What makes a better nanobody against a Rickettsia PDZ domain

A phenylalanine sits in a loop beside a run of hydrophobic strand residues in our target, the PDZ domain of the probable periplasmic serine endoprotease DegP-like from Rickettsia conorii. The binder is a nanobody modelled against this site. All structures and outcomes here come from computation, not from experiment.

The target sequence: NLSITKNNITFGNLTEELRQKYTIPQDKMGIVITNIDEEESSFKIGDLITNINQKSIDDISKLEELYENAKKSDKKNILLLIERG

The starting nanobody: QWQLVESGGGLVQAGGSLRLSCTASGFTFSKYAMGWYRQTAGNEREWVALIDTEGNTEYADSVKGRFTISRDNAKNTVYLQMNSLKPEDTAVYYCTAAETIDGLIPNNLYWGQGTPVTVSS

Folding the sequences together gives this model.
């Protein structure tokens, strides 16, 4: 399984294993948070990220692309749309 | 327990202005990004604006140039100044708050109860 970690948050592409582990329905698409290395966070393990900066996402390679593009353009913020529970 | 309480909504004629307020409690306000969403009946909530902890702002294209988000950390309050209002701006407006990690903002997790805005033609 492909995964990537950005400053204490680990994201993974949805696999059947992760869908079962976090109870993510088959009709939902996105990437999922699999680990958080912070004591307190607005994020939770199992969160499904459906959009980044208002664009739909289903692959962590797109997250890396969008993240790097935001940094290059001097944007301070990367907005995540989250489905939880 | 933390809370977000919106106020300032109402009925206004097209071309008019309103200023919405959202007062926060129960968390360290200055460490949170603040924002606004709006929702019309039968539709998903639409992101409107965001102001981060450093004062940087972002706006949906539909409101750029007409709406201004600001914050007053001493009063634990975020504001949305809405000018040149159109009937299409009619919605319930919700304040949001999010803790950020390295610029990542979960922009849709926590809301107040909303304040209704009606713009008549």

Numbering is sequential along each chain and follows no antibody scheme. The phenylalanine is target Phe43, initially met by Ile101, Leu104 and Pro106 of the binder's CDR3 loop. That loop's backbone hydrogen-bonds to target Ile78 and Leu80, while CDR2 reaches target Lys75 and Asn77. Each step makes substitutions in the parent, the best binder so far.

1. How would you describe the impact of Glu99→Arg, Thr100→Ser and Leu104→Ile, all in CDR3? Negligible, most likely, so the parent stays. Arg99 gains a salt bridge to target Glu40 and hydrogen bonds to Ser42, while Ser100 only grazes the surface. Ile104 trades target Phe11 and Ile78 for Asn7, Ile9 and Tyr67. The contacts do not explain why these gains bring no advantage.

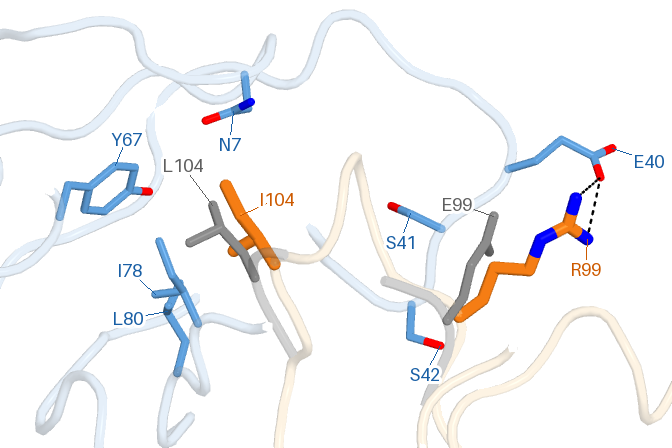
Leu104→Ile and Glu99→Arg near target Glu40, Ser42 and Tyr67, with old side chains gray, new ones orange and target residues blue. The close-ups each come from a single predicted structure, whose polar contacts are dashed; some don't hold up in repeat predictions, and the text doesn't count them.

2. Which binds more tightly, the parent or a variant with Asp52→Ser, Ala98→Thr and Pro106→Ala? The parent, by a wide predicted margin. Its CDR2 Asp52 hydrogen-bonds to target Asn77 and its Pro106 rests on Phe43, while Ala98 has no lasting contact. The variant cannot be placed reliably, perhaps because two contacting side chains shrink together.

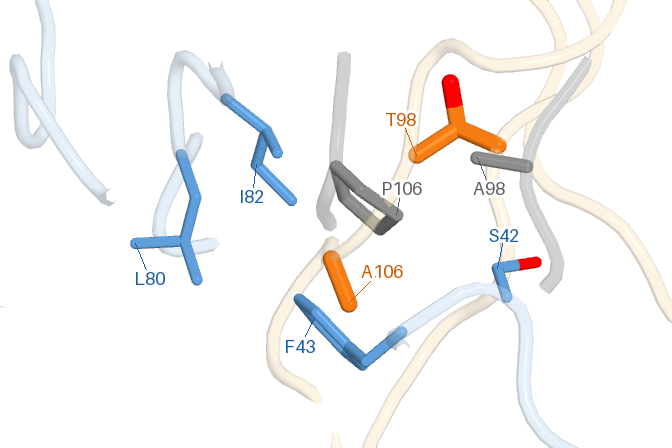
Pro106→Ala and Ala98→Thr, overlaid on the parent's pose near target Ser42 and Phe43.

3. How would binding shift with Glu58→Asp and Leu104→Ile? It would likely weaken sharply. In the parent, CDR2 Glu58 forms a salt bridge with target Lys75, and Leu104 nestles among target Phe11, Phe43, Ile78 and Leu80. Both substitutions are conservative, yet no dependable model emerges to explain the loss.

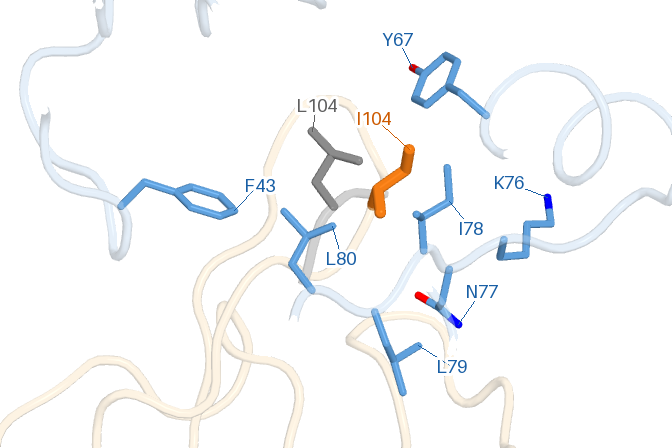
Leu104→Ile, overlaid on the parent's pose near target Phe43, Ile78 and Leu80.

4. Would a variant with Asp102→Leu, Ile105→Leu and Pro106→Ile be preferred? No, the parent is predicted to bind better. Leu102 touches target Asn7 but cannot make aspartate's hydrogen bond to Tyr67. Ile106 still meets Phe43, but position 105 loses its backbone bonds to target Ile78 and Leu80, and the salt bridge to Lys75 goes too. Looser strand pairing is a plausible cause.

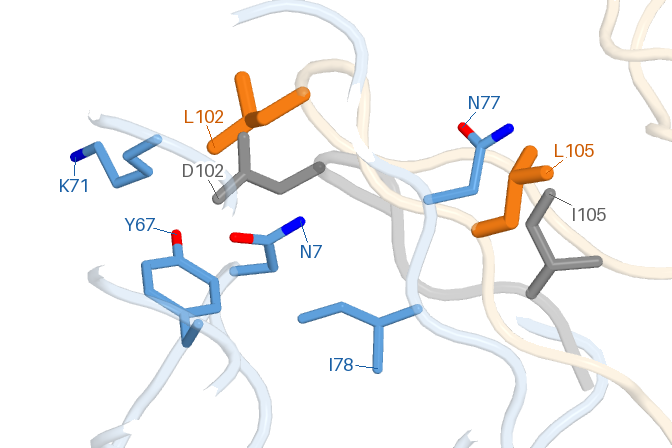
Asp102→Leu and Ile105→Leu beside target Asn7, Tyr67 and Asn77.

5. Are Glu99→Thr, Ile101→Thr and Asp102→Tyr harmful or helpful to the complex? Harmful, by prediction. The variant's placement is uncertain. Glu99 has little contact to lose, but polar Thr101 may suit target Phe43 less than isoleucine does, and bulky Tyr102 may disturb the hydrogen bond to target Tyr67.

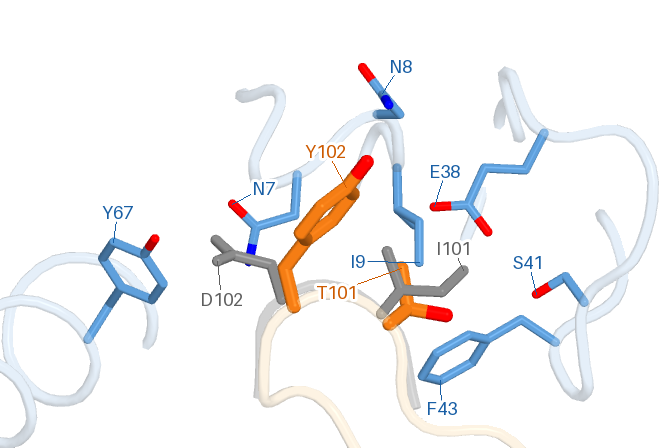
Ile101→Thr and Asp102→Tyr beside target Phe43 and Tyr67.

6. How do Glu58→Asp, Glu99→Arg and Ile105→Val affect the favorability of binding? It is predicted to go up, and this variant becomes the parent. Binder Asp58 keeps the salt bridge to target Lys75. Arg99 puts a positive charge against target Glu40 and bonds through its backbone to Ser42. Val105 preserves the strand pairing and adds target Leu79, while Ile101 gains Asn7, Glu38 and Ser41. Since Arg99 also appears in the neutral first step, credit belongs to the combination.

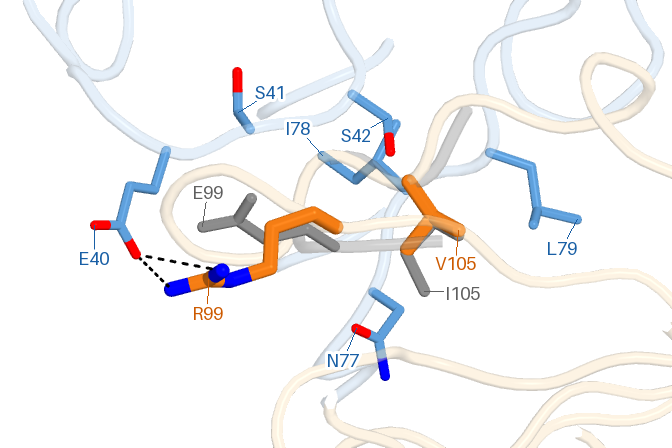
Ile105→Val and Glu99→Arg beside target Glu40, Ser42 and Leu79.

7. What impact would you expect from Leu50→Ile, Val105→Trp and Asn108→Val? Strongly negative, most likely. The parent's Leu50, in CDR2, and Val105 both lie against target Asn77 and Leu79, and Asn108 meets Leu81. No trustworthy complex emerges; tryptophan may be too large where the two backbones pair.

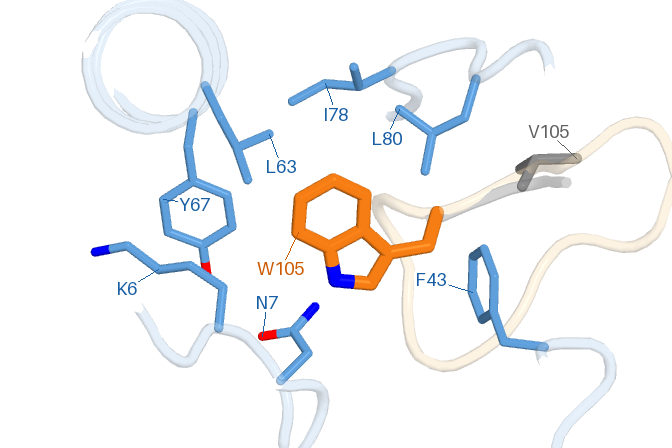
Val105→Trp among target Phe43, Tyr67, Ile78 and Leu80.

8. Compare the parent with a variant carrying Thr57→Ile, Thr100→Ser and Leu104→Ile: which binds more tightly? The variant, by prediction, and it becomes the parent. Ile104 keeps target Phe43, Ile78 and Leu80 and adds Asn7, Ile9 and Tyr67, suggesting a fuller fit to this largely hydrophobic patch. Binder Ile57 and Ser100 only skim the target, while binder Asp58 exchanges its salt bridge for hydrogen bonds to the backbone of target Lys76 and Asn77. Asp58 and Ile104 fare badly together in step 3, so their surroundings evidently matter.

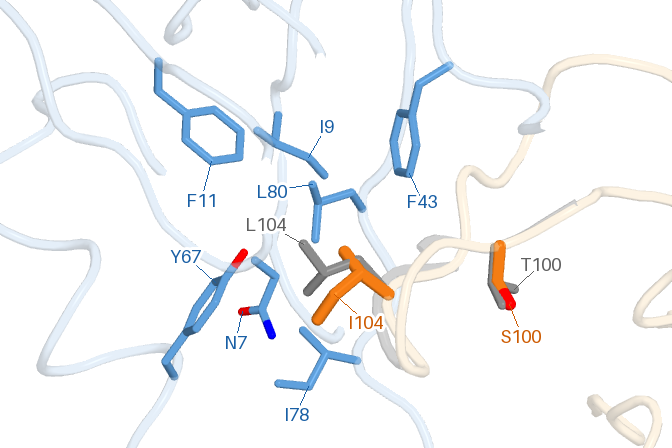
Leu104→Ile and Thr100→Ser with target Asn7, Ile9, Phe43 and Tyr67.

9. How would binding shift if the binder took on Arg99→Gln, Ile104→Leu and Leu109→Phe? It would likely weaken. Neutral Gln99 keeps the bonds to target Ser42 but loses the salt bridge to Glu40, which binder Lys31 takes up. Leu104 trades target Asn7 and Ile9 for Phe11. Phe109 merely brushes target Arg84, whereas leucine lies against Ser42, Ile82 and Arg84. Any of these losses could contribute.

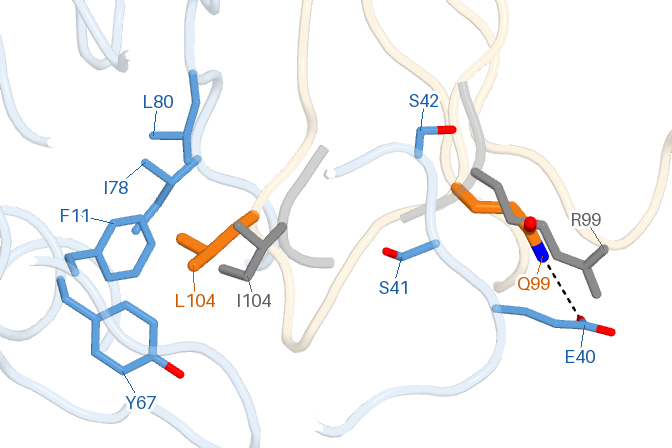
Ile104→Leu and Arg99→Gln with target Phe11, Glu40 and Ser42.

10. Would Asp58→Lys, Arg99→Asn and Leu109→Lys give a preferable binder? No, the parent is expected to bind far better. The variant finds no convincing position, and charge offers a possible reason. The new lysines occupy positions facing target Lys75 and Arg84, both positive, while Asn99 cannot form a salt bridge with target Glu40.

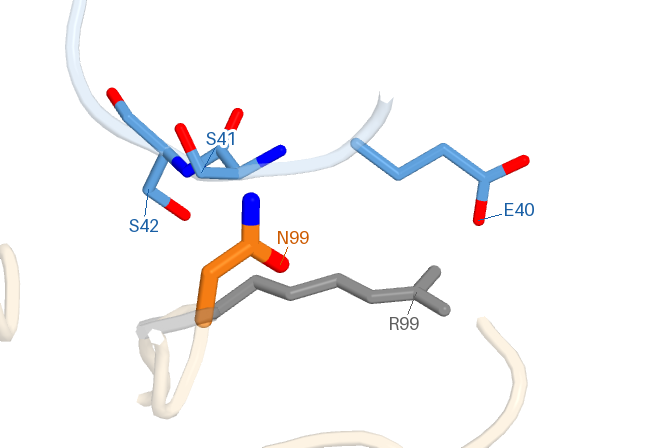
Arg99→Asn, overlaid on the parent's pose near target Glu40, Ser41 and Ser42.

11. Do Leu109→Val and Tyr110→Ile, at the end of CDR3, help or harm? They probably harm. The shorter Val109 loses target Ser42 and Ile82 and scarcely reaches Arg84, and Ile110 gives up tyrosine's faint touch on Arg84. Neighboring binder residues also lose contact with target Leu79 and Leu81, suggesting that this end of the loop sits less snugly.

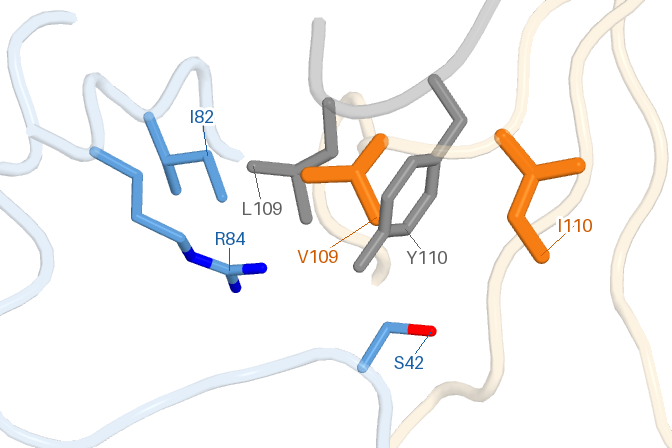
Leu109→Val and Tyr110→Ile beside target Ser42, Ile82 and Arg84.

12. What happens to the favorability of binding with Asn107→Gly and Leu109→Ile? It is computed to rise, and both pass into the new parent. Gly107 keeps the backbone bond to target Leu80 but gives up Leu79 and Ile82. Ile109 holds target Ile82 and Arg84 while losing Ser42. These contacts do not explain the gain, though glycine may let the loop bend with less strain.

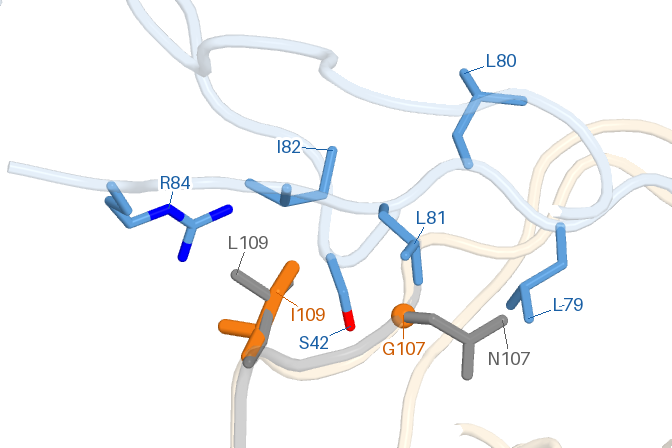
Asn107→Gly and Leu109→Ile beside target Leu80, Ile82 and Arg84.

13. How would you judge the impact of Ile101→Met and Val105→Leu? Very negative, most likely. The parent's Ile101 fits among target Ile9, Glu38, Ser41 and Phe43, and Val105 pairs with the target strand. The variant has no reliable placement. Both substitutions remove branching next to the backbone, a feature that favors extended strands and may steady this loop.

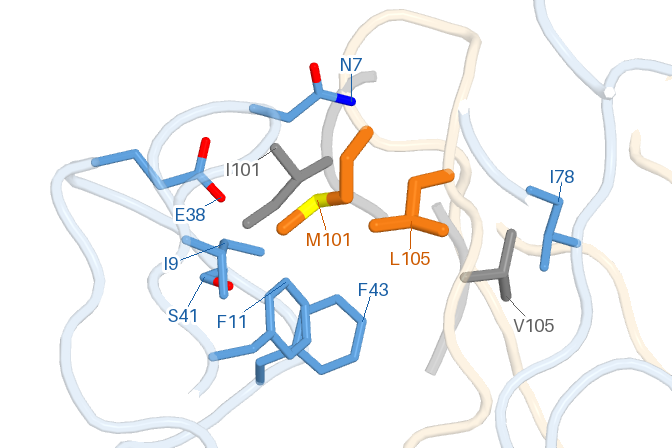
Ile101→Met and Val105→Leu with target Ile9, Phe43 and Ile78.

14. Which holds the target more tightly, the parent or a variant with Arg99→Gln, Gly107→Asp and Ile109→Phe? The parent, by a large computed margin. Asp107 keeps the backbone bond to target Leu80, and Phe109 still meets Ile82 and Arg84. However, Gln99 loses the salt bridge to target Glu40, and binder Tyr37, Trp47 and Asp52 each lose an interaction, so the disturbance seems to spread beyond CDR3.

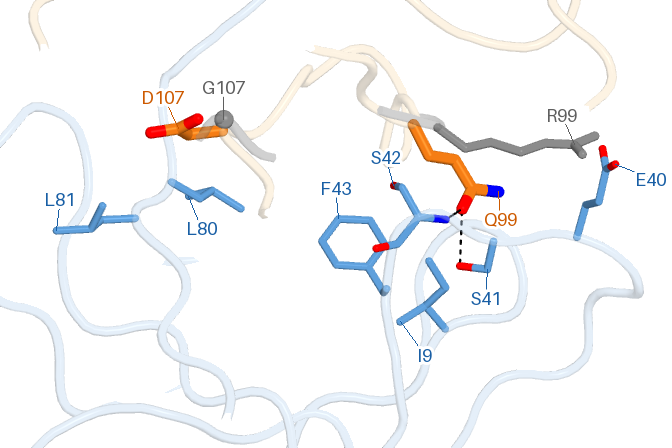
Arg99→Gln and Gly107→Asp near target Glu40, Ser42 and Leu80, with the parent overlaid on the variant's pose.

15. How would binding respond to Tyr32→Glu and Ile109→Arg? It would probably weaken greatly. In CDR1, Glu32 loses tyrosine's light contact with target Ser42. Arg109 leaves target Ile82 and sits close to Arg84, plausibly exchanging hydrophobic contact for repulsion between positive charges.

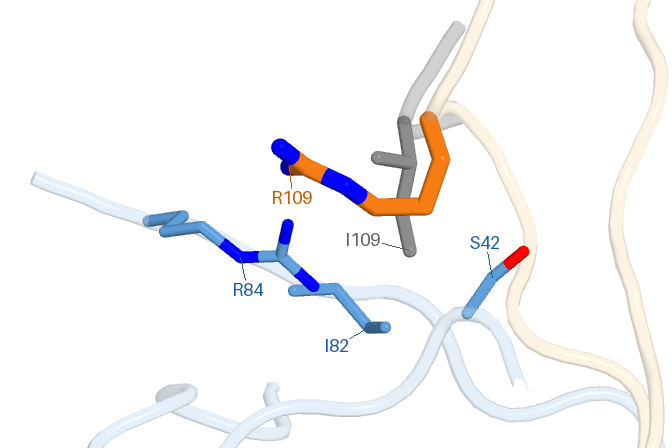
Ile109→Arg beside target Ser42, Ile82 and Arg84.

16. Would you choose a variant with Ala98→Thr, Gly103→Ser and Val105→Phe over the parent? No, its predicted binding is far poorer. The parent's Ala98 only grazes target Ser42, but Gly103 and Val105 make backbone bonds to the target strand. Added bulk could obstruct that pairing, although the variant's model is too uncertain to show it.

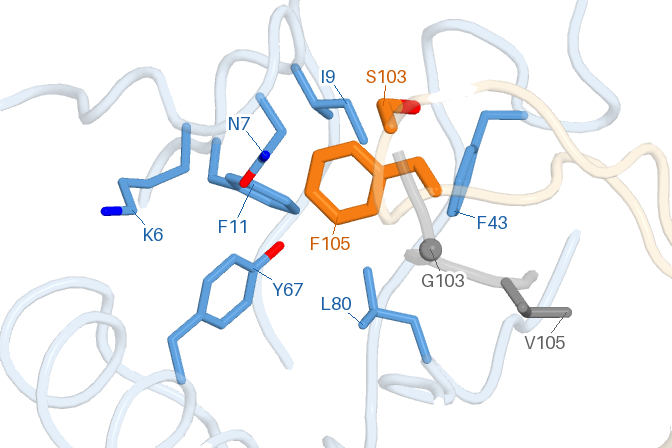
Val105→Phe and Gly103→Ser, overlaid on the parent's pose near target Phe43, Tyr67 and Leu80.

17. Are Tyr32→Phe, Tyr59→Met and Ile109→Trp helpful or harmful? Very harmful, by prediction. The parent's two tyrosines, in CDR1 and CDR2, make only glancing contact with target Ser42 and Lys75. Tryptophan may overfill the space beside target Ile82 and Arg84, but without a credible complex the cause stays open.

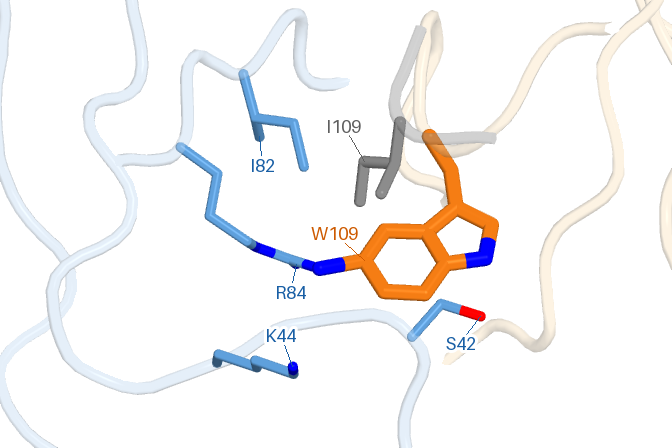
Ile109→Trp beside target Ser42, Lys44, Ile82 and Arg84.

18. How is the favorability of binding affected by Ile104→Leu and Gly107→Ile? It is predicted to fall steeply. The parent's Ile104 sits against the target's Phe43 and Tyr67, and Gly107 bonds to the Leu80 backbone. The variant cannot be positioned with confidence; reshaping one contact while restricting the backbone at the other may unseat the loop.

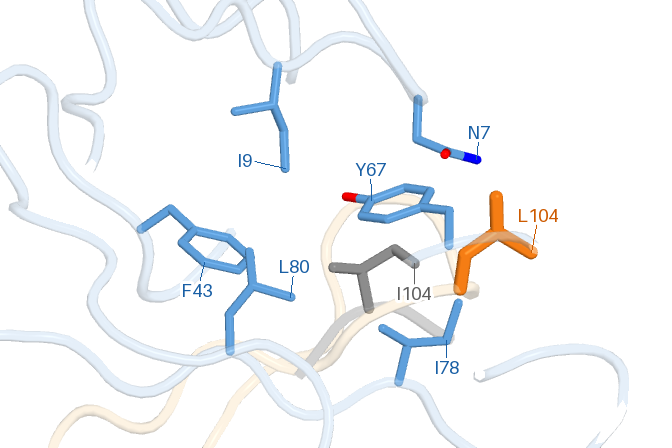
Ile104→Leu, overlaid on the parent's pose near target Phe43, Tyr67 and Leu80.

The best design comes from step 12 and is predicted to bind far better than the start. It carries Thr57→Ile, Glu58→Asp, Glu99→Arg, Thr100→Ser, Leu104→Ile, Ile105→Val, Asn107→Gly and Leu109→Ile.

Its sequence: QWQLVESGGGLVQAGGSLRLSCTASGFTFSKYAMGWYRQTAGNEREWVALIDTEGNIDYADSVKGRFTISRDNAKNTVYLQMNSLKPEDTAVYYCTAARSIDGIVPGNIYWGQGTPVTVSS

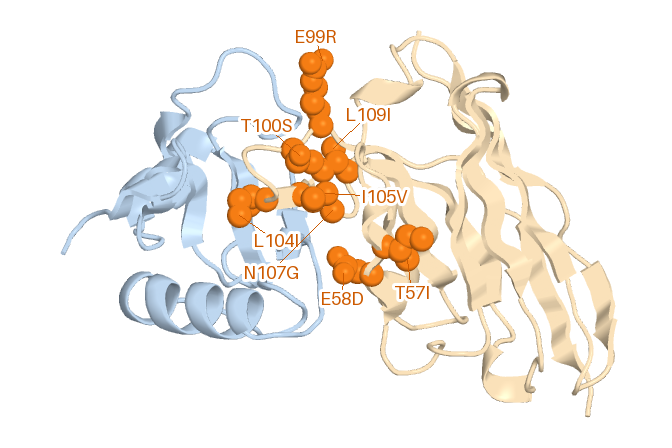
The whole final complex, with the target pale blue, the binder pale orange and side chains that differ from the start as orange spheres.

So what does this target want? The substitutions always come in groups, so preferences at single positions are inferences. The predictions favor a CDR3 that pairs with the backbone of target Ile78 and Leu80 through compact residues: Gly103, Val105 and Gly107. They favor hydrophobic Ile101, Ile104 and Pro106 around target Phe43, and isoleucine or leucine at binder position 109 against Ile82 and Arg84. At the polar edges, they favor binder Arg99 facing target Glu40, and binder Asp52 and Asp58 along the target loop from Lys75 to Asn77. Framework Tyr37 and Trp47 add aromatic cover for target Leu81 and Leu79.

The predictions disfavor combinations that put leucine or an aromatic residue at binder position 105, replace Ile101, Pro106 or either glycine, or exchange Arg99 for a neutral residue. They also count against valine or an aromatic ring at 109, and against positive charge at 58 or 109, where the target is already positive.